Interviewer: The target is ribosomal-protein-alanine N-acetyltransferase from Halomonas.

Target sequence: MKIAELHNTDVGALLALEARAQSGASQALLTEALVDDAACVMGCWQAGELIGYALLARLPFDAELQAIGVLPERRGEGIGGELFGAVLAVAADWQSERILLEVRESNASARALYASAGFQQDGMRRDYYPAAEGAAGRESALLMSRSI

Starting minibinder: MIVAEIVEDGIIVIIVRRRGNYGPYLYIYVRRELPGEPPTTRYFNVDIDDDDLDDDELRELAEEVYRAARAAL

Modelled complex:
């Protein structure tokens, strides 16, 4: 198992992986991230196959974990944790103060996982700003952060 | 990318245009740096359409956020 940064030449593998992982990241988001100097996509490779990825965006004082995806049949093997450790190292290299993420309010298991990883709730999205799309299914997202 | 920035009176307002899973959005940062205290940062996300805000509108937004943050001092 090898973790390394993905580049634009990996776009095919990345999009194929996300089609199976279904982390919620759009093709446009991932494609743009591979050529964005303010983004880093870390990939996990095994036997020449891309089995997981994480997308970290660089902000002025923080880093934002925008996506993390693992092949469904490879979940529960610690791949997500290895990817998270890799993006923490990237955030440290960027001298970020915190790593930020959003999680659906209804996703109790993800909230518990991030809390156990040291994330704290900073607020909620949607109570403060209206949604631009998808008015149906109005669900708040928790904004969470952790110190680097 | 940073699309607006105001730095005055120990208040920093930065607006960053980003693309997320639901399309473009603004990440709006309000950072306060007072002597002898740790810096504090608050942030807000605002979903937008692709051509929603032009440069003048972004400047006006940054000024409104700055004025609100200053009024709280």
């Amino acid at each position: 198992m090898k973790i390394a940064e993905l580049h634009n030449t990996d776009v095919g593998a990345l999009l194929a992986l996300e089609a199976r992982a279904q982390s919620g990241a759009s093709q446009a988001l991932l494609t743009e991230a591979l050529v964005d100097d303010a983004a880093c996509v870390m990939g996990c490779w095994q036997a020449g196959e891309l089995i997981g990825y994480a997308l970290l965006a660089r902000l002025p004082f923080d880093a934002e974990l925008q996506a993390i995806g693992v092949l469904p049949e490879r979940r529960g093997e610690g791949i997500g944790g290895e990817l998270f450790g890799a993006v923490l190292a990237v955030a440290a290299d960027w001298q970020s103060e915190r790593i930020l993420l959003e999680v659906r309010e209804s996703n109790a298991s993800a909230r518990a996982l991030y809390a156990s990883a040291g994330f704290q709730q900073d607020g909620m999205r949607r109570d403060y700003y209206p949604a631009a799309e998808g008015a149906a299914g109005r669900e708040s997202a928790l904004l969470m952060s952790r110190s680097i | 990318m940073i699309v607006a920035e105001i730095v005055e009176d120990g208040i920093i307002v930065i607006i960053v245009r980003r693309r997320g899973n639901y399309g473009p959005y603004l990440y709006i940062y309000v950072r306060r740096e007072l002597p002898g205290e740790p810096p504090t940062t608050r942030y807000f996300n605002v979903d937008i359409d692709d051509d929603d805000l032009d440069d003048d509108e972004l400047r006006e937004l940054a000024e409104e956020v700055y004025r609100a943050a200053r009024a709280a001092l």

The structures and outcomes here are all predictions, with no affinity measurements behind them.

What does R31E do in the binder's third strand?

Designer: Arg31 rests against the target's Phe61 and forms a salt bridge with its Glu97. The variant ranks worse than the start, which remains the baseline. No reliable binding pose emerges, probably because an attraction to Glu97 becomes a repulsion.

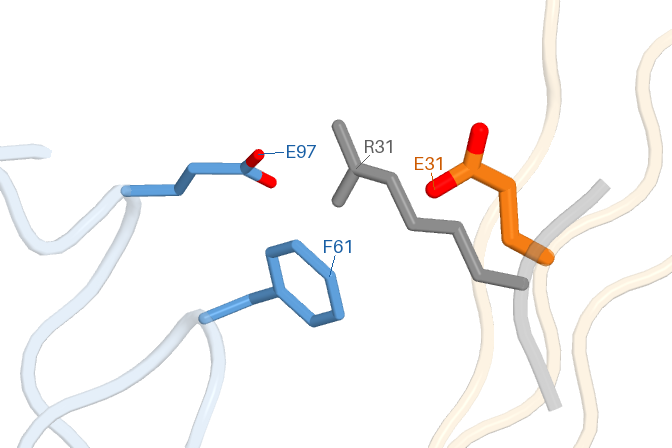
R31E, with the old side chain in gray, the new one in orange, and target residues Phe61 and Glu97 in blue. Dashes in these pictures mark polar contacts in a single prediction; a bond that most other predictions lack is treated as absent in the text.

Interviewer: What about I2E, in the first strand?

Designer: Ile2 touches the target's Pro60. The ranking hardly moves, so isoleucine stays. Glutamate finds no stable partner, while binder Tyr29 gains contact with target Glu97. The contact from position 2 appears dispensable.

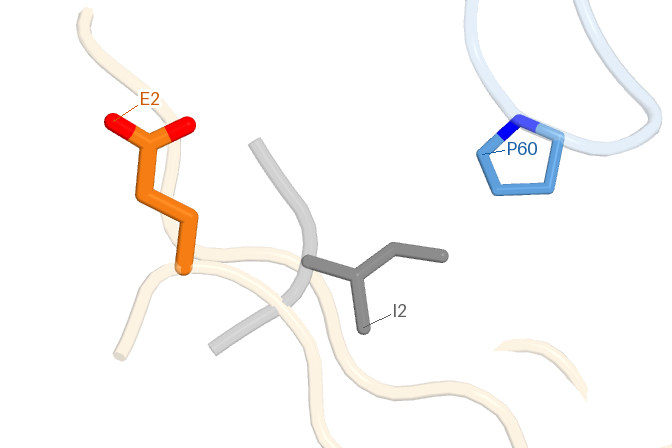
I2E beside target Pro60.

Interviewer: And Y22M, in a binder loop?

Designer: Tyr22 only grazes the target's Arg104. This variant ranks about the same and is set aside. Methionine lies against target Tyr128 and Pro130, but those contacts bring no evident advantage.

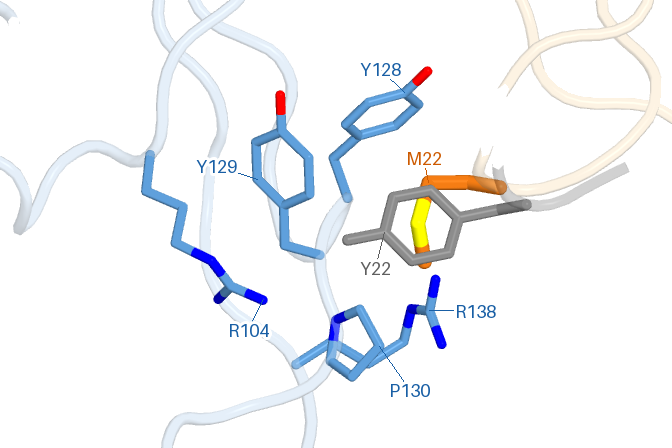
Y22M with target Arg104, Tyr128 and Pro130.

Interviewer: How does Y43E fare in the fourth strand?

Designer: Tyr43 sits against the target's Leu100, Asp122 and Leu143, and hydrogen-bonds to Asp122. Glutamate ranks worse and is dropped. The binder cannot be placed with confidence; a likely cause is the loss of the ring's packing, together with a negative charge beside Asp122.

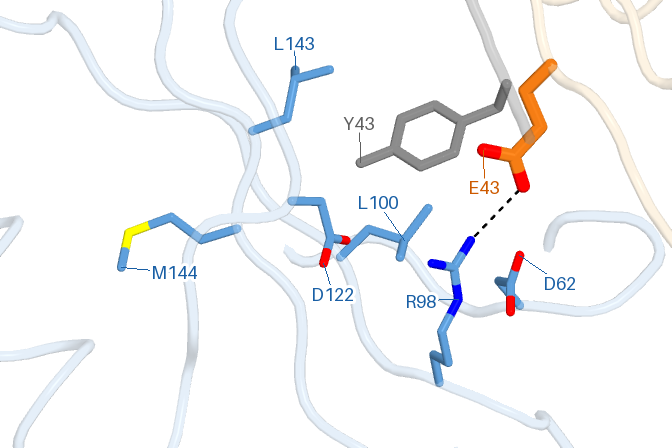
Y43E among target Leu100, Asp122 and Leu143.

Interviewer: What happens with T40E, on the same strand?

Designer: Thr40 has no consistent contact with the target. The variant ranks level with the baseline and is not kept. Glutamate finds no partner either, which suggests that this position lies outside the interface.

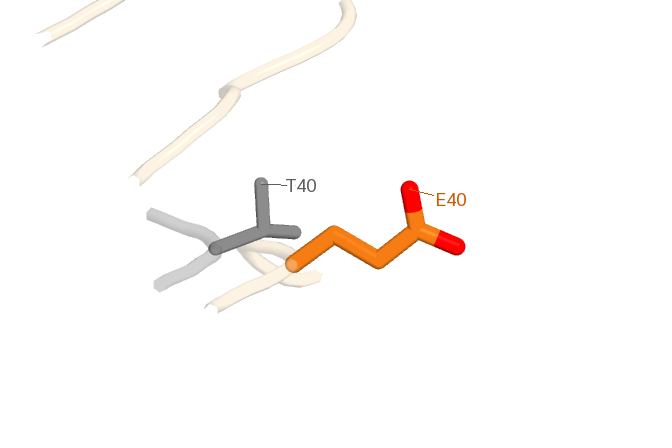
T40E, with no target residue close enough to be drawn.

Interviewer: And N45D, further along?

Designer: Asn45 hydrogen-bonds to the target's Glu102 and touches its Arg125. The ranking is essentially unchanged, and asparagine stays. Aspartate gives up the hydrogen bond but forms a salt bridge with Arg125, while binder Thr41 meets target Phe61. The gains and the loss may cancel.

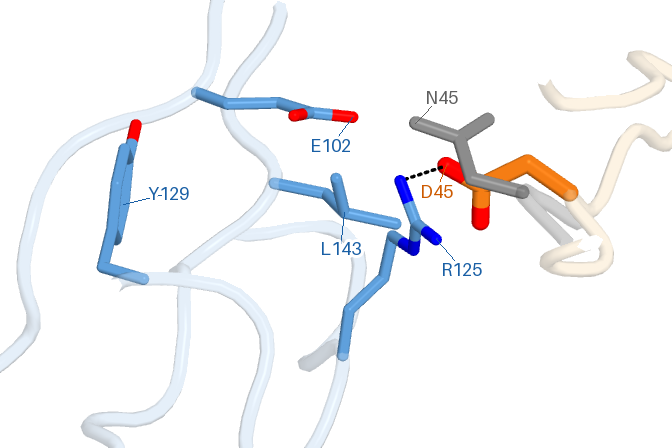
N45D near target Glu102 and Arg125.

Interviewer: What does V16R do in the second strand?

Designer: Valine packs against the target's Pro60. With arginine the design ranks worse, so valine is retained. There is no dependable pose to inspect, but a long, charged side chain plausibly fits poorly where a compact, nonpolar one meets the proline ring.

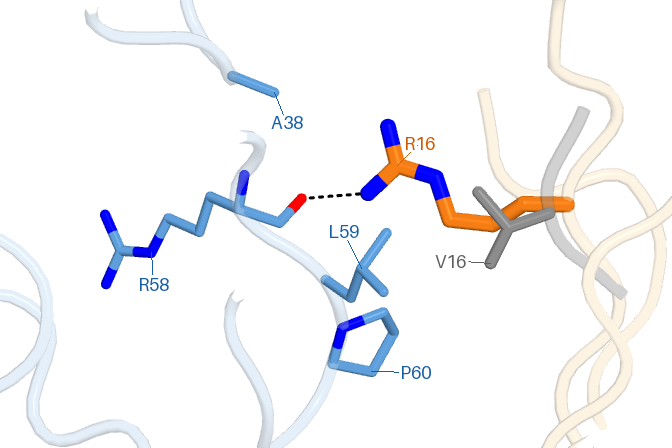
V16R with target Arg58, Leu59 and Pro60.

Interviewer: How about I2Y?

Designer: This again replaces the isoleucine touching target Pro60. It ranks about even, leaving the baseline as it is. Tyrosine preserves the contact, and its larger ring seems to add nothing at this tolerant position.

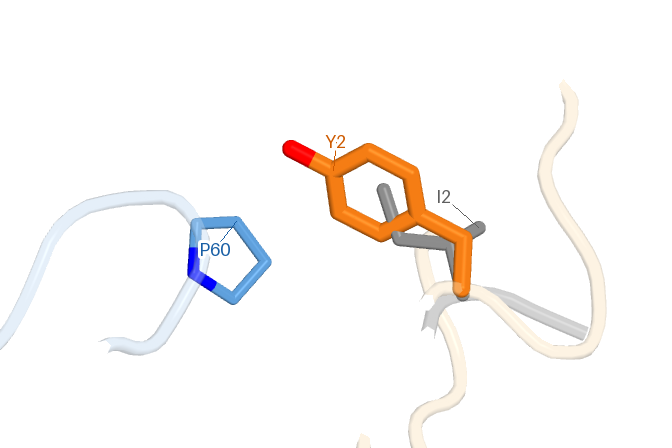
I2Y next to target Pro60.

Interviewer: What comes of R19A, in the second strand?

Designer: Arg19 only brushes the target's Leu29 and Gln66. The variant ranks better and becomes the baseline. Alanine is just as marginal a contact, but binder Tyr27 now packs against and hydrogen-bonds to target Glu64, and binder Tyr29 hydrogen-bonds to target Asp62. The benefit looks indirect: removing a largely idle arginine next to the binder's Arg18 may let the sheet settle differently.

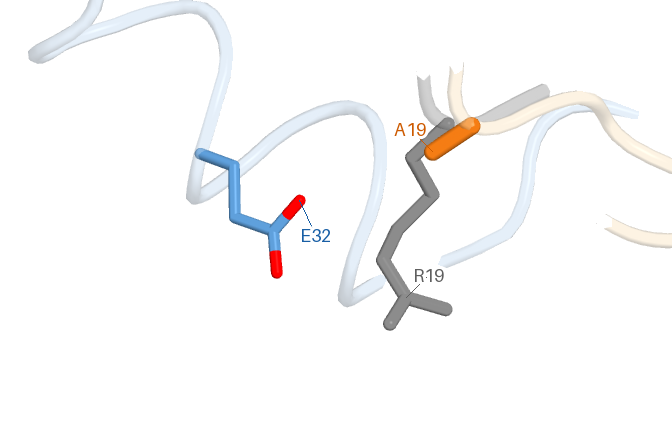
R19A near target Glu32.

Interviewer: And I14L, on that strand too?

Designer: Ile14 lies against the target's Pro60 and Phe61. Leucine ranks worse on this baseline and is not adopted. It touches the same pair, and binder Asn45 gains a hydrogen bond to target Glu102. However, binder Tyr27 loses its hold on target Glu64, and binder Tyr22 leaves target Pro130. The different branching may shift how the binder sits in this setting.

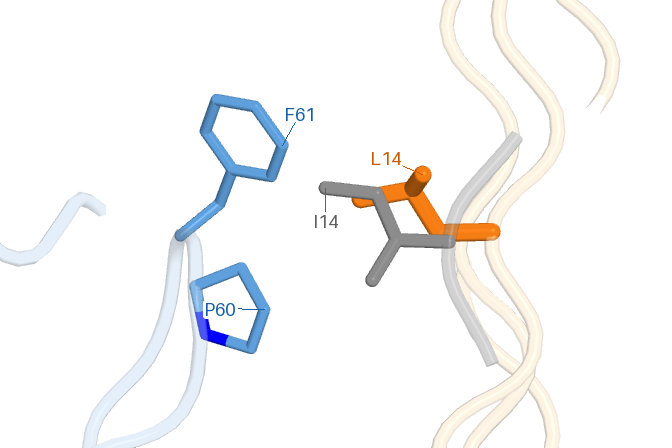
I14L against target Pro60 and Phe61.

Interviewer: What happens with Y43R?

Designer: In this baseline, Tyr43 contacts the target's Arg98, Leu100 and Asp122, with a hydrogen bond to Asp122. Arginine ranks better and is carried forward. It still touches Leu100 and forms salt bridges with target Asp62 and Asp122. Elsewhere, binder Arg18 pairs with target Glu64, while binder Tyr29 and Asn45 lose contact with target Leu59 and Arg125, respectively. A positive charge probably suits the neighbouring aspartates, which also fits the result for glutamate here.

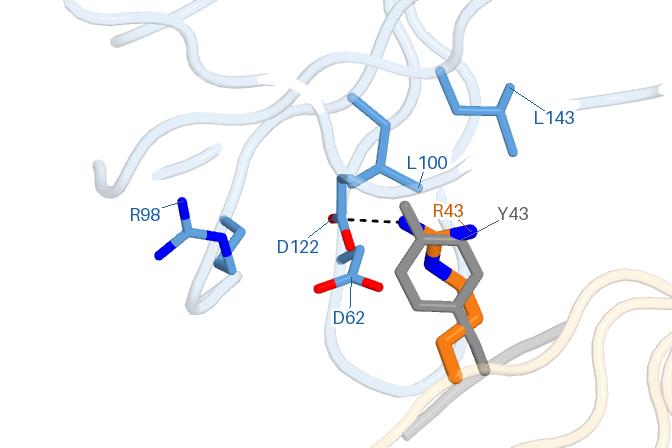
Y43R with target Asp62, Arg98, Leu100 and Asp122.

Interviewer: How do Y29M and R31P fare together in the third strand?

Designer: Binder Tyr29 covers the target's Pro60, Phe61 and Asp62 and hydrogen-bonds to Asp62. Binder Arg31 touches Phe61 and pairs with target Glu97. The variant ranks far worse and is discarded. It yields no trustworthy pose. Both side chains lose their polar groups, and proline, lacking a backbone NH, may disrupt the strand, but the effects of the two replacements cannot be separated.

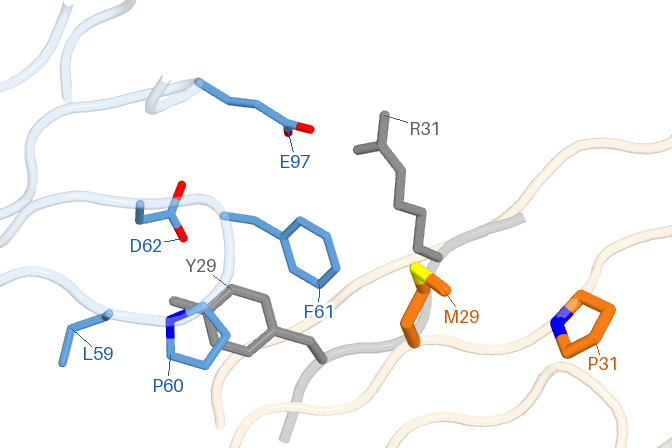
Y29M and R31P with target Pro60, Phe61, Asp62 and Glu97.

Interviewer: What about N21L, in the loop after the second strand?

Designer: Asn21 hydrogen-bonds to the target's Ser26 and the backbone of its Gly24. Leucine ranks much the same, so the baseline stands. It rests on target Ala25, and its backbone bonds to target Glu102. Among other shifts, binder Gly23 bonds to target Arg125 and binder Arg43 pairs with target Glu97, while binder Tyr22 and Tyr27 lose contacts. This looks like an even trade.

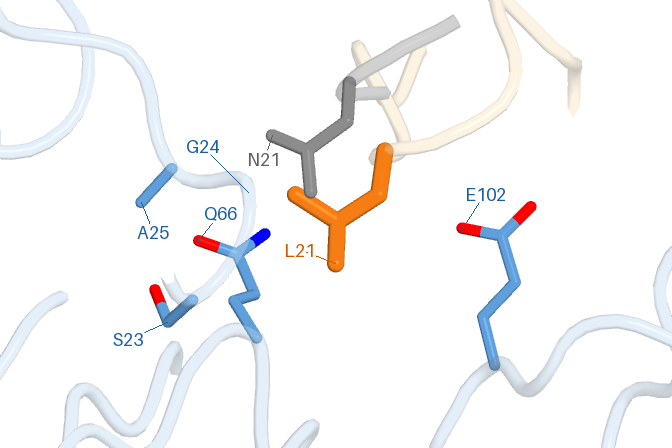
N21L, with the old binder laid onto the new pose, near target Gly24, Ala25 and Glu102.

Interviewer: What does I14L do on the current baseline?

Designer: Ile14 still sits against target Pro60 and Phe61. This time leucine ranks better, and it joins the baseline. Its own partners are unchanged, but hydrogen bonds appear from binder Tyr22's backbone to target Tyr128, from binder Thr41 to target Glu97, and from binder Asn45 to target Met124's backbone. Only Y43R distinguishes the two backgrounds, so leucine's effect appears to depend on position 43, perhaps through the seating of the whole sheet.

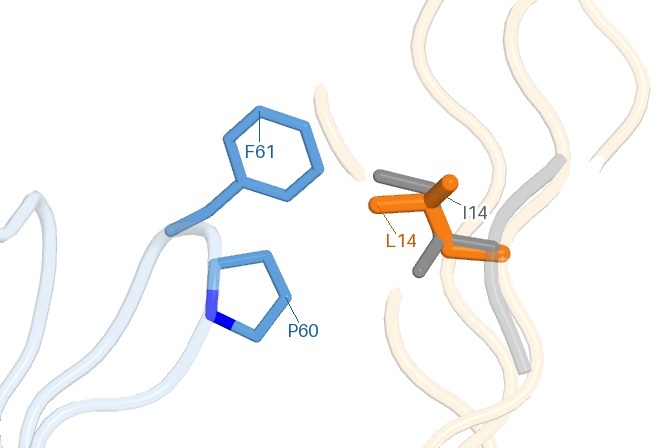
I14L beside target Pro60 and Phe61.

Interviewer: And G20W, in the loop?

Designer: Gly20 makes only glancing contact with the target's Tyr128. Tryptophan ranks worse, and glycine remains. The new ring packs against Tyr128, but binder Asn21 and Tyr22 lose their backbone hydrogen bonds to that residue. Binder Arg18 also leaves target Leu59 and gains a salt bridge with target Glu102. Glycine may permit a loop shape that matters more than the added packing.

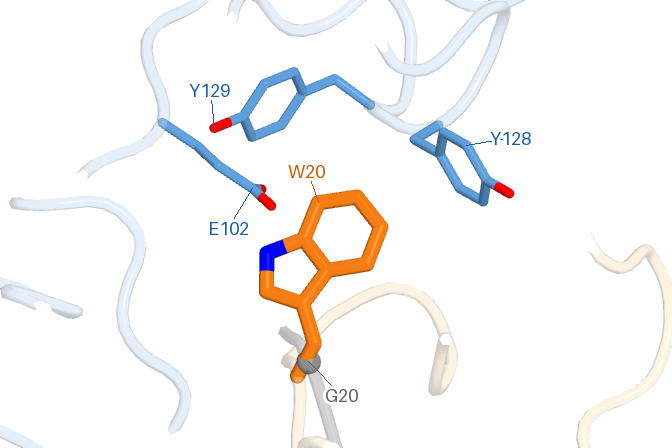
G20W with target Glu102, Tyr128 and Tyr129.

Interviewer: What comes of combining R18V and A19R in the second strand?

Designer: Arg18 touches the target's Leu59 and forms a salt bridge with its Glu64, while Ala19 scarcely reaches its Gln66. Together the replacements rank better, giving a new baseline. Val18 has little contact with the target, but Arg19 forms salt bridges with target Glu32 and Asp36, and its backbone bonds to Gln66. Binder Asn21 swaps a hydrogen bond from the backbone of target Gly24 to that of Gln66.

Arginine at 19, largely idle beside Arg18, may reach the acidic helix more easily with a smaller, uncharged neighbour. Neither replacement is tested alone on this background, so the credit belongs to the pair.

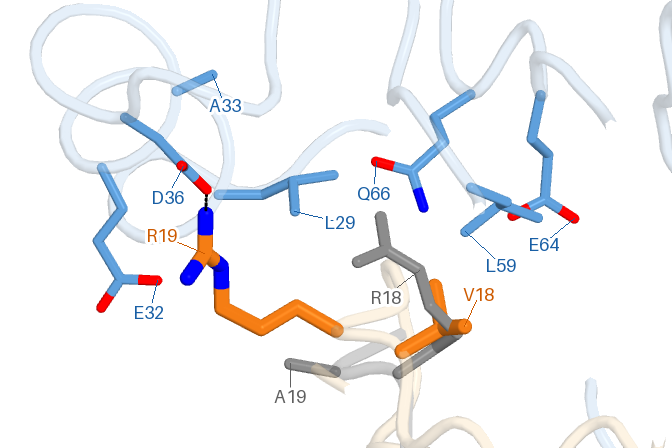
R18V and A19R with target Glu32, Asp36, Leu59, Glu64 and Gln66.

Interviewer: How does R43V fare?

Designer: Arg43 bridges the target's Asp62 and Asp122 and touches its Leu100, though it sits near the like charge of target Arg98. Valine ranks worse, so arginine stays. The short side chain only skims target Arg98 and Leu143. Binder Tyr27 changes partners, and binder Thr41 and Asn45 lose their hydrogen bonds to target Glu97 and Met124. Losing the salt bridges probably costs more than any relief from repulsion is worth.

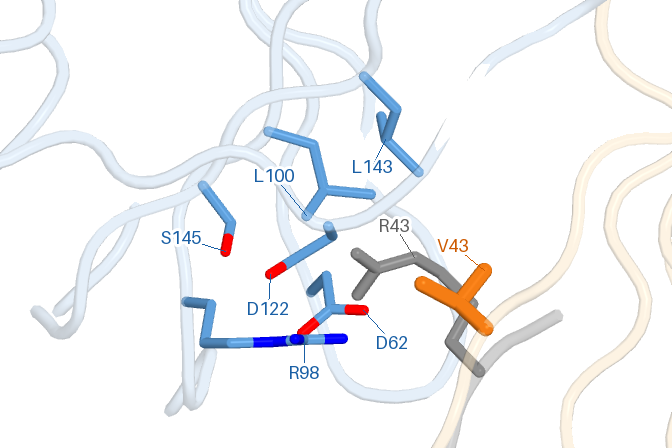
R43V among target Asp62, Arg98, Asp122 and Leu143.

Interviewer: Which design ranks best overall?

Designer: The one that adds R18V and A19R to the baseline carrying Y43R and I14L. Position 19 is back to arginine, so it differs from the start by I14L, R18V and Y43R. It ranks far better than the start, and its interface is predicted with confidence.

Its sequence: MIVAEIVEDGIIVLIVRVRGNYGPYLYIYVRRELPGEPPTTRRFNVDIDDDDLDDDELRELAEEVYRAARAAL

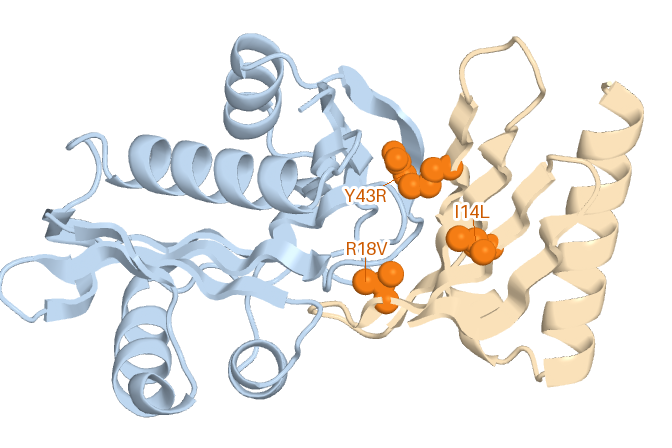
The final complex, with the target in pale blue, the binder in pale orange, and side chains that differ from the start as orange spheres.

Interviewer: What does this target want from a binder?

Designer: The predictions favor nonpolar side chains at binder positions 14 and 16, over the patch formed by target Pro60 and Phe61. Valine suits 16, while leucine beats isoleucine at 14 only in the background with Arg43.

Around that patch, they favor arginines that reach the target's acidic residues: binder Arg43 for Asp62 and Asp122, binder Arg31 for Glu97, and binder Arg19, accompanied by Val18, for Glu32 and Asp36.

The binder's Tyr25, Tyr27 and Tyr29 combine packing with hydrogen bonds around target Asp62, Glu64 and Glu102, although no variant isolates their contributions. The loop from binder Asn21 to Gly23 holds target Tyr128 through backbone hydrogen bonds, apparently helped by Gly20. Binder positions 2, 21, 22, 40 and 45 tolerate the replacements tried, without benefit.

The predictions argue against glutamate at binder position 31 or 43, valine in place of Arg43, arginine at 16, tryptophan at 20, and methionine at 29 combined with proline at 31.